# Shaping an antibody against a staphylococcal holin

A lone tryptophan stood out on the largely helical binding site of the target, a holin from Staphylococcus chromogenes. The binder was an antibody Fv.

Target sequence: MAKKDNSTLSAVSFVLSSATVAIDSYNESQFNNKNKQLNYLSLGIGVSDMLLDFYLTFGAKSGIAKAWSLLSLGRQLKASLERYKTIKAS

Starting antibody: VH: EVQLQQSGAELVKAGASVKLSCPASGLTLKDHFVHWVKQRPEQGLEWIGRIYPDIGYKKFDPKFQGKATITADTSSNTAYLQLSSLTSEDTAVYYCARQDEPDLVYWGQGTTLTVSS VL: DIQMTQSSSSFSVSLGDRVTITCKATEDIYEWLAWYQQKPGSAPRLLISGASTLQTGVPSRFSGSGSGKDYTLSITSLQTEDVATYYCQQTLDSLLTFGGGTKLEIK

Computed backbone of the complex, before any changes:
């Protein structure tokens, strides 16, 4: 996995990223970003994309870069939790 | 000497394609993310995307899908940016940069692309 | 995605001034923020990593601070060579984003 072209998995990540952008644009134009279900959906897809990025790159990184990737993942998960709380409270 | 020595300025007609190169010397690209950044005249920096050359994993800002293709050749230690269906909006300086986690530490000097009608 | 806003596009400054440049994120970014300096005709140069860590070779008159959504770059005793455009960039999300830039101009 780490030593071959991951074009299929790159395409999956692109679809996930594009979906969040499209959902957020639709929520903005039609609901002024207030549709909770669209906000939850965008969040869920974003977390899935984040985990895919981590999975695809972690094994290929050096030990120091692996440490940075773990810190980044932890902070991204925390950011996602705060986004969830914000949606819930709105 | 550590550097990303980007290809020279390009003047290209609208509708054509161009492939910009980012050969590296004194540093390896295959095990680092290599990023491409666009800067239109008198404008700010705009992230295009990145590639991890060893595994070919890439990610783009969705607005560049279909416009930009990022590739790399690990044997020549070179990253590439191809831009298709050029319009005047593509006239810009294009930078490549190697990421040393978490930041973009090594930058090329930029390649100026001018798109003529 | 995370958007970065630098509310001032330019500042008119005098040599020796203390200058403060601000950058605001749409979401908390937990100090995963970089500052870059770009002089005309040159590539950007990384100044500050992790909101506050100066890079090797960057003069000590530069400093970074902030947390949550709000970050600042400060230059004490502005020098001629500090006249440039400054960009913030969040490094938390894999879809990287830059602020719009703040250009320093001599009065």
């Amino acid at each position: 996995m780490a030593k071959k072209d991951n074009s299929t998995l790159s395409a999956v990540s692109f679809v996930l990223s594009s979906a969040t952008v499209a959902i957020d644009s639709y929520n903005e134009s039609q609901f002024n970003n207030k549709n909770k279900q669209l906000n939850y959906l965008s969040l869920g897809i974003g977390v899935s994309d984040m985990l895919l990025d981590f999975y695809l790159t972690f094994g290929a990184k050096s030990g120091i870069a692996k440490a940075w990737s773990l810190l980044s993942l932890g902070r991204q998960l925390k950011a996602s939790l705060e986004r969830y709380k914000t949606i819930k409270a709105s | 000497e550590v550097q990303l020595q980007q290809s020279g300025a390009e003047l290209v007609k609208a509708g054509a394609s161009v492939k910009l190169s980012c050969p590296a010397s004194g540093l390896t690209l295959k095990d680092h993310f290599v990023h491409w950044v666009k800067q239109r005249p008198e404008q700010g920096l705009e992230w295009i995307g990145r590639i991890y050359p060893d595994i070919g994993y890439k990610k783009f800002d969705p607005k560049f899908q279909g416009k930009a293709t990022i590739t790399a050749d690990t044997s020549s230690n070179t990253a590439y940016l191809q831009l298709s269906s050029l319009t005047s909006e593509d006239t810009a300086v294009y930078y490549c940069a190697r990421q040393d986690e978490p930041d973009l530490v090594y930058w090329g000097q930029g390649t100026t692309l001018t798109v003529s009608s | 995605d995370i958007q970065m806003t630098q509310s001032s596009s330019s500042f008119s400054v005098s040599l020796g001034d203390r200058v403060t440049i601000t950058c605001k994120a749409t979401e908390d970014i937990y100090e995963w923020l970089a500052w870059y300096q770009q002089k005309p005709g040159s590539a950007p140069r990384l100044l500050i990593s992790g909101a506050s860590t100066l890079q090797t070779g960057v003069p000590s008159r530069f400093s970074g601070s902030g947390s949550g959504k709000d970050y600042t770059l400060s230059i004490t005793s502005l020098q001629t060579e500090d006249v440039a455009t400054y960009y913030c960039q969040q490094t938390l999300d894999s879809l990287l984003t830059f602020g719009g830039g703040t250009k320093l101009e001599i009065k």

All structures were predicted, and every verdict on binding came from evaluating their interfaces by computation, without measurement. Numbering runs sequentially along each chain. Antibody residues are labelled heavy-chain or light-chain, and all others belong to the target. Each round modified the parent sequence, the best design up to that point.

## Round 1

Heavy-chain Asp54Ala replaced a CDR-H2 residue that grazed target Ala2 and Lys3. The predicted effect was neutral for binding, and the parent stayed. The alanine only brushed Ala60, suggesting that the acid had contributed little.

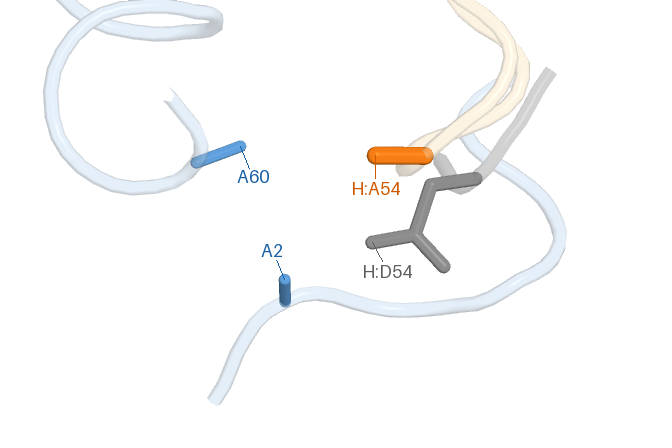
Heavy-chain Asp54Ala near target Ala2 and Ala60, with the old side chain gray, the new one orange and target residues blue. Only one of the repeated predictions is pictured each time, with dashes for its possible hydrogen bonds; the text goes by what most predictions agree on, which may be fewer bonds.

## Round 2

Heavy-chain Arg50Pro removed a CDR-H2 arginine in faint contact with target Asp53. The variant's predicted affinity came out even with the parent's, and it was not adopted. Proline made no lasting contact, so the arginine apparently mattered little in this parent.

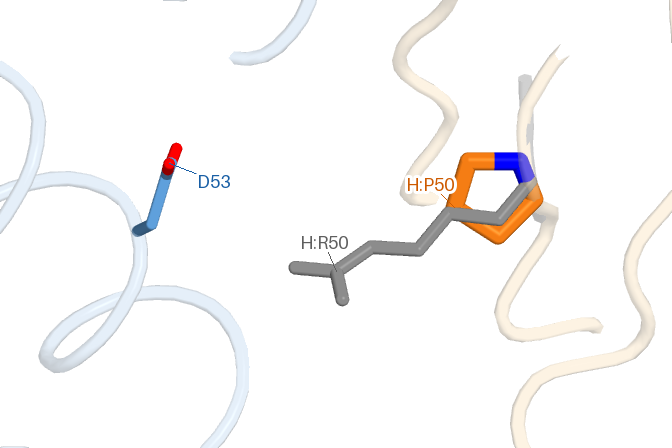
Heavy-chain Arg50Pro beside target Asp53.

## Round 3

Heavy-chain Asp54Tyr + light-chain Ser94Lys changed the acid near target Ala2 and Lys3 and a CDR-L3 serine hydrogen-bonded to Asp53. Modelled affinity held steady, and the parent remained. The tyrosine packed against Ala2 and Ala60, and the lysine against Asp49, but heavy-chain Lys59 lost its salt bridge to Asp53. Gains and losses may have cancelled.

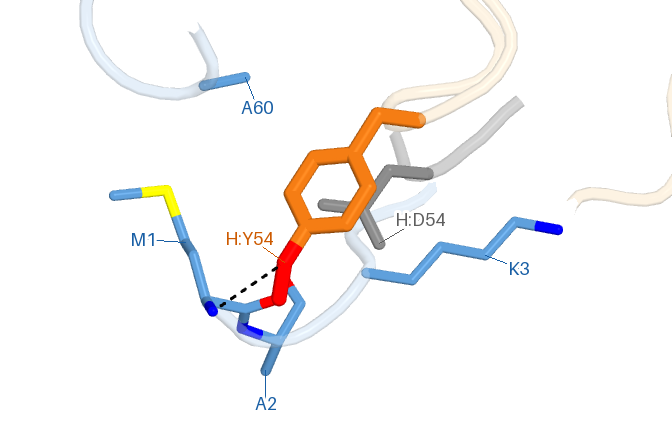
Heavy-chain Asp54Tyr with target Met1, Ala2, Lys3 and Ala60.

## Round 4

Light-chain Ser94Glu put an acid in place of the serine bonded to target Asp53. It made for a better predicted binder, which became the parent sequence. The glutamate lay against Asp53, bringing two negative charges together. That would normally be a penalty, and the contacts did not explain the gain.

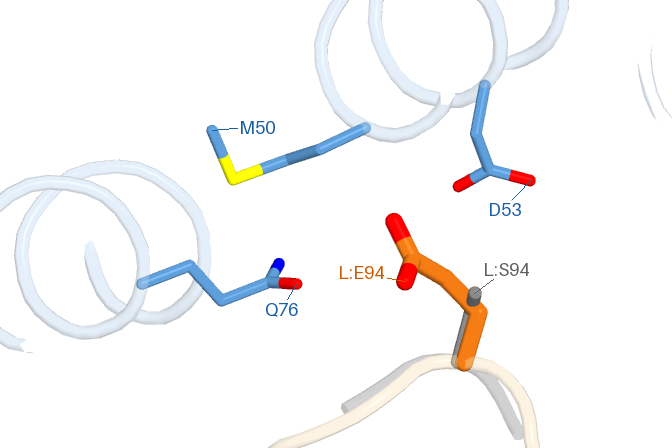
Light-chain Ser94Glu with target Met50, Asp53 and Gln76.

## Round 5

Heavy-chain Tyr57Phe + light-chain Leu92Thr altered two packing residues. The CDR-H2 tyrosine had touched target Ser10, Ser13, Asp53, Leu56 and Thr57, hydrogen-bonding to Ser13 and Asp53, while the CDR-L3 leucine had rested on Arg75 and Gln76. The pair hindered predicted binding and was dropped.

The antibody shifted. Phenylalanine still touched Ser13, Asp53 and Thr57 but lacked the hydrogen bonds, and threonine traded the leucine's packing for a backbone hydrogen bond with Ser72. Either replacement could have been responsible.

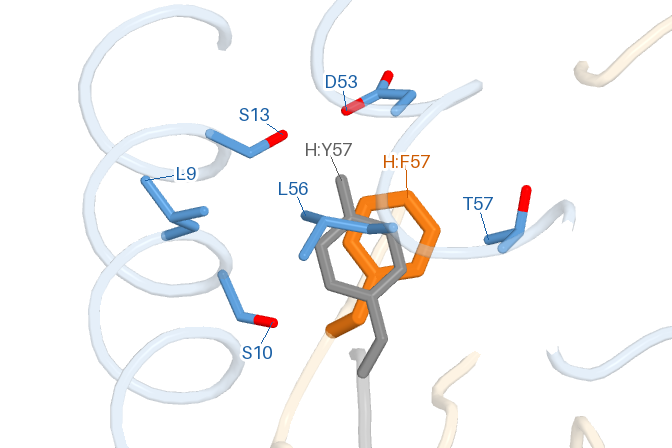
Heavy-chain Tyr57Phe with target Leu9, Ser10, Ser13, Asp53, Leu56 and Thr57.

## Round 6

Heavy-chain Tyr57Leu exchanged the same tyrosine, with its broad packing and its bonds to target Ser13 and Asp53, for a smaller aliphatic residue. The predicted effect was strongly favorable, and the variant became the parent sequence.

Leucine packed on Ser10 and Asp53. Heavy-chain Ile55 gained a backbone hydrogen bond to Ser10, while heavy-chain Tyr52 left Ala60 and Lys61. Removing the ring perhaps let the loop settle more comfortably, and the tyrosine's hydrogen bonds were evidently dispensable.

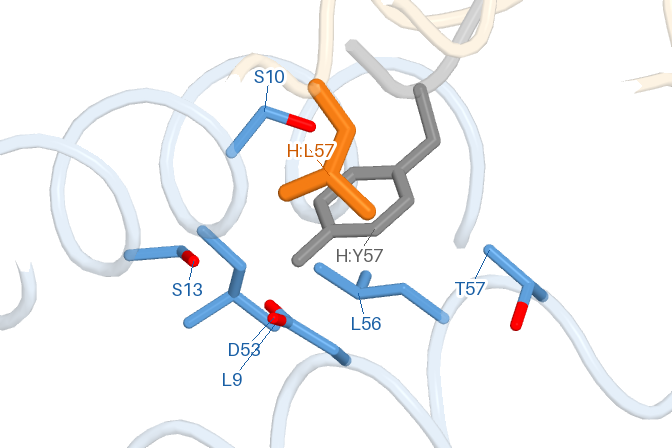
Heavy-chain Tyr57Leu with target Leu9, Ser10, Ser13, Asp53, Leu56 and Thr57.

## Round 7

Heavy-chain Pro102Arg + light-chain Ser49Gly changed a CDR-H3 proline resting on target Trp68 and a framework serine with no regular target contact. Predicted affinity came out behind the parent's, and both were discarded. Arginine still reached Trp68, but the antibody moved, and a salt bridge that heavy-chain Arg50 by then made with Asp53 broke. Both replacements could have loosened the backbone.

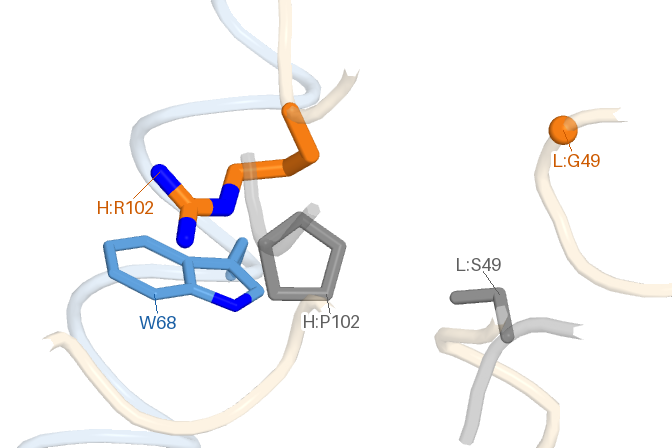
Heavy-chain Pro102Arg + light-chain Ser49Gly, with target Trp68.

## Round 8

Heavy-chain Leu57Asn + Glu101Asp replaced the leucine on target Ser10 and Asp53 and a CDR-H3 glutamate that paired with Lys61 and packed on Ala65 and Trp68. Computed affinity went down sharply, so the parent stood. Asparagine hydrogen-bonded to Ser10 and Asp53, while aspartate kept only Ala65. The shorter acid's lost reach was a plausible cause, though it was not tested alone.

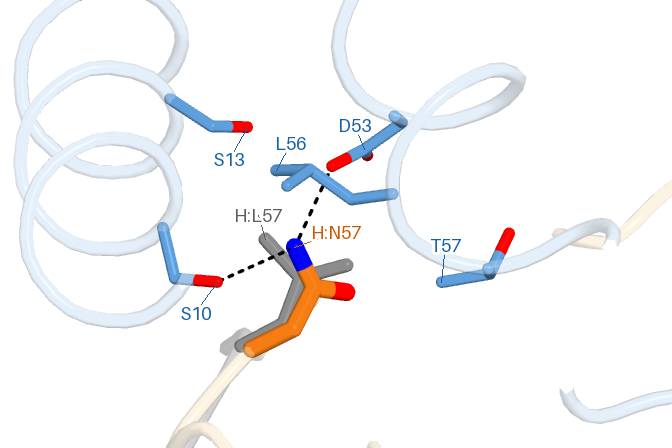
Heavy-chain Leu57Asn with target Ser10, Ser13, Asp53, Leu56 and Thr57.

## Round 9

Heavy-chain Asp31Glu + Tyr52Ile changed a CDR-H1 acid lying against target Ala60 and a CDR-H2 ring lying against Thr57. They made for a much worse predicted binder and were not kept. Glutamate only skimmed Ala60, and isoleucine still packed on Thr57. Such modest contact changes did not account for the loss.

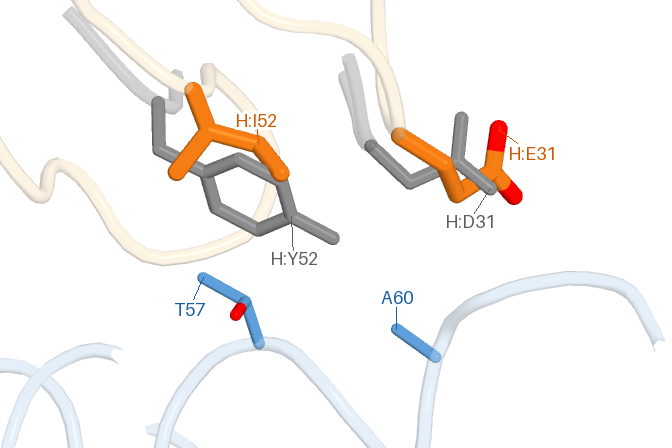
Heavy-chain Asp31Glu + Tyr52Ile with target Thr57 and Ala60.

## Round 10

Light-chain Glu27Asp shortened a CDR-L1 acid that formed a salt bridge with target Arg83. This hindered modelled binding, and the glutamate stayed. Aspartate had no stable target contact. It carried the same charge with one methylene fewer, and was probably too short to reach the arginine.

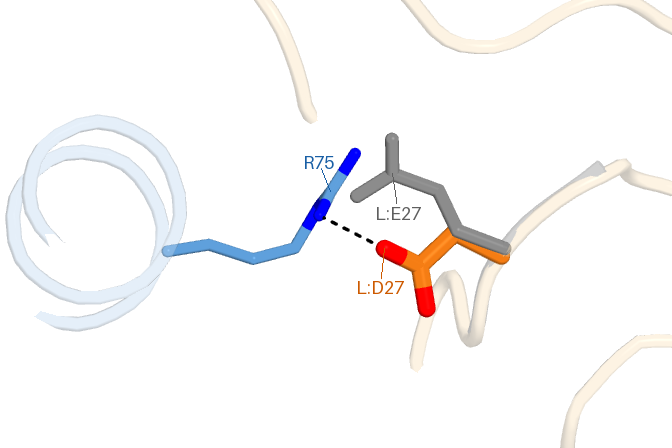
Light-chain Glu27Asp near target Arg75, with the old binder overlaid on the new pose.

## Round 11

Heavy-chain Lys58Arg + Glu101Asp altered a CDR-H2 lysine packed on target Phe14 and the glutamate contacting Lys61, Ala65 and Trp68. The predicted effect was strongly unfavorable, leaving the parent in place. Arginine merely grazed Phe14, and aspartate again kept only Ala65. Weaker contact at both places may have contributed, along with loss of the bridge from heavy-chain Arg50 to Asp53.

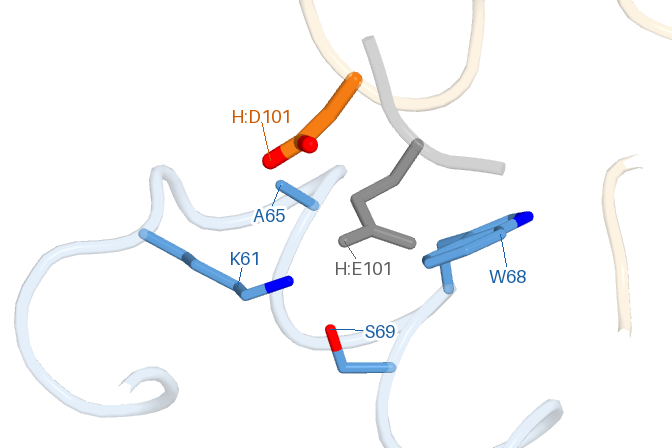
Heavy-chain Glu101Asp with target Lys61, Ala65, Trp68 and Ser69.

## Round 12

Heavy-chain Ile55Val + light-chain Tyr30Arg replaced an isoleucine that touched target Leu56 and bonded through its backbone to Ser10, and a CDR-L1 tyrosine spread across Arg75, Lys78 and Ala79. Predicted affinity came out far behind, and the pair was set aside.

Valine kept the backbone bond but packed on Ser10 instead of Leu56. Arginine packed only on Lys78, another positive residue, and light-chain Glu27 lost its bridge to Arg83. Repulsion and reduced packing were both possible causes.

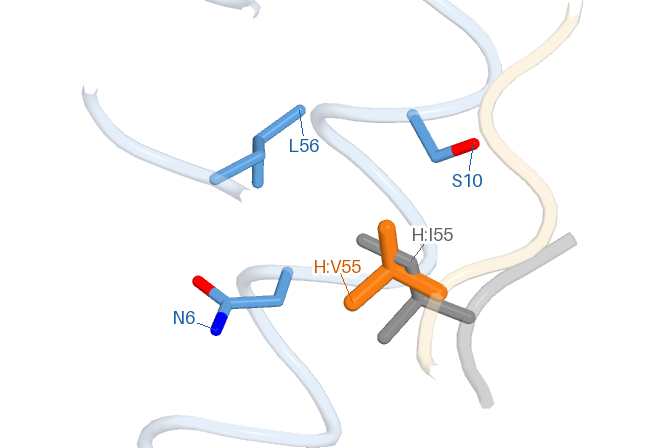
Heavy-chain Ile55Val with target Asn6, Ser10 and Leu56.

## Round 13

Light-chain Leu92Ile moved the branch point of the side chain resting on target Arg75 and Gln76. Computed affinity went down, and leucine was retained. Isoleucine held Arg75 but not Gln76, and light-chain Tyr30 lost Ala79. Since the two isomers are similarly hydrophobic, shape probably made the difference.

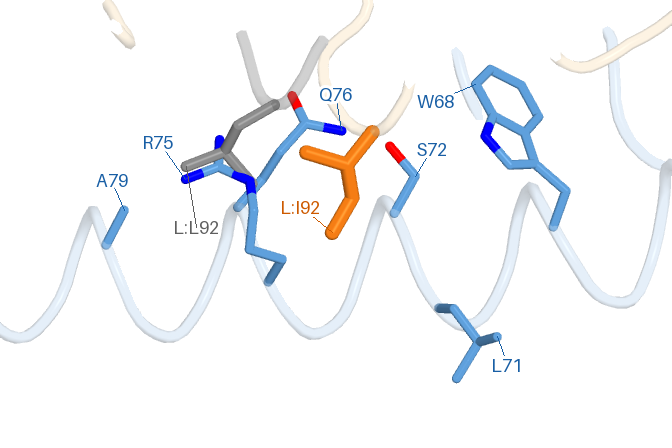
Light-chain Leu92Ile with target Trp68, Leu71, Ser72, Arg75, Gln76 and Ala79.

## Round 14

Heavy-chain Tyr52His put a smaller ring where tyrosine packed on target Thr57. It made for an essentially unchanged binder in the prediction, and the parent stayed. Histidine preserved the contact, and heavy-chain Ile55 also reached Thr57. Either ring seemed adequate here.

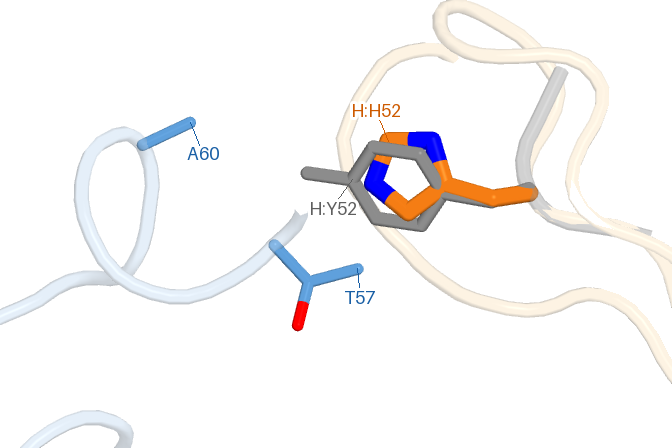
Heavy-chain Tyr52His with target Thr57 and Ala60.

## Round 15

Heavy-chain Glu101Asp + light-chain Tyr30Leu shortened the acid on target Lys61, Ala65 and Trp68 and removed the ring on Arg75, Lys78 and Ala79. The pair greatly hindered predicted binding and was dropped. Aspartate kept the Lys61 salt bridge this time but lost its packing, and leucine touched only Arg75. Charge pairing alone apparently could not make up for the packing lost at the two positions.

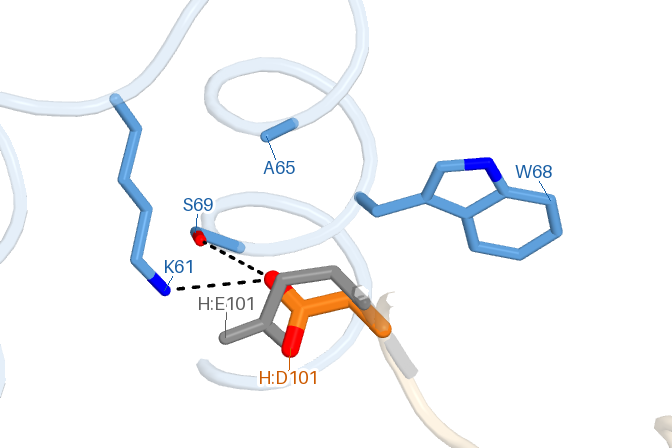
Heavy-chain Glu101Asp with target Lys61, Ala65, Trp68 and Ser69.

## Round 16

Heavy-chain Gly56Asp + light-chain Leu95Pro changed a CDR-H2 glycine that skimmed target Ser10 and a CDR-L3 leucine with no persistent contact in this parent. The predicted effect was favorable, and both entered the parent sequence.

Neither new residue gained a contact. Elsewhere, heavy-chain Leu57 reached Leu56, light-chain Tyr30 made a backbone hydrogen bond with Arg75, and heavy-chain Lys59 exchanged its bridges to Asp49 and Asp53 for packing on Ser17. Light-chain Glu94 no longer sat near the like-charged Asp49. The benefit was probably indirect, through loop shape, and could not be assigned to one replacement.

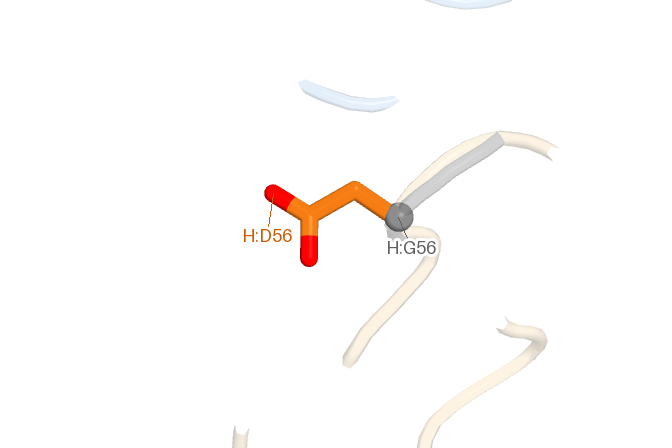
Heavy-chain Gly56Asp, with no target residue near enough to draw.

## Round 17

Light-chain Tyr30Lys + Trp32Ile removed two CDR-L1 rings. The tyrosine had covered target Arg75, Lys78 and Ala79, and the tryptophan Trp68, Leu71, Ser72 and Arg75, with hydrogen bonds to Arg75 and Ser72, respectively. Predicted affinity came out behind the parent's, and the pair was discarded. The antibody shifted, leaving lysine on Leu71 and isoleucine on Trp68. The narrower side chains probably could not cover the same stretch of helix.

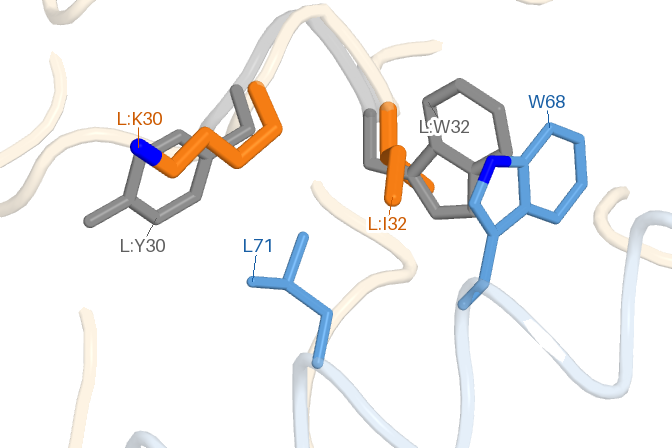
Light-chain Tyr30Lys + Trp32Ile near target Trp68 and Leu71, with the old binder overlaid on the new pose.

## The resulting antibody

The best design came from round 16 and carried heavy-chain Gly56Asp + Tyr57Leu and light-chain Ser94Glu + Leu95Pro. It was predicted to bind far better than the starting antibody, and its interface was modelled with confidence.

Final antibody: VH: EVQLQQSGAELVKAGASVKLSCPASGLTLKDHFVHWVKQRPEQGLEWIGRIYPDIDLKKFDPKFQGKATITADTSSNTAYLQLSSLTSEDTAVYYCARQDEPDLVYWGQGTTLTVSS VL: DIQMTQSSSSFSVSLGDRVTITCKATEDIYEWLAWYQQKPGSAPRLLISGASTLQTGVPSRFSGSGSGKDYTLSITSLQTEDVATYYCQQTLDEPLTFGGGTKLEIK

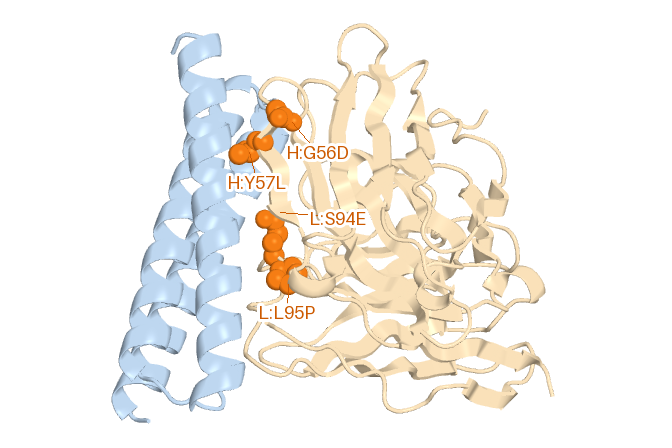
The final complex, with the target pale blue, the binder pale orange and side chains differing from the start as orange spheres.

## What this target wants from a binder

Along the target helix from Trp68 to Arg83, the predictions favored broad packing from light-chain Tyr30 and Trp32, and leucine over isoleucine at light-chain position 92. They also favored long acids, with light-chain Glu27 reaching Arg83 and heavy-chain Glu101 reaching Lys61 while packing on Ala65 and Trp68, a ring also contacted by heavy-chain Pro102. The evidence for heavy-chain Glu101 and the light-chain rings came only from paired replacements.

Around target Ser10, Asp53 and Leu56, the predictions favored compact hydrophobic packing, with heavy-chain Leu57 giving the largest gain and heavy-chain Ile55 supplying a backbone hydrogen bond. Heavy-chain position 52 accepted tyrosine or histidine against Thr57, and heavy-chain position 54 appeared tolerant. Light-chain Glu94 was preferred to serine despite the nearby Asp53, for reasons that remained unclear.

The predictions argued against shortening the glutamates at heavy-chain 101 and light-chain 27, stripping the CDR-L1 rings, or placing a positive side chain at light-chain 30, beside target Arg75 and Lys78.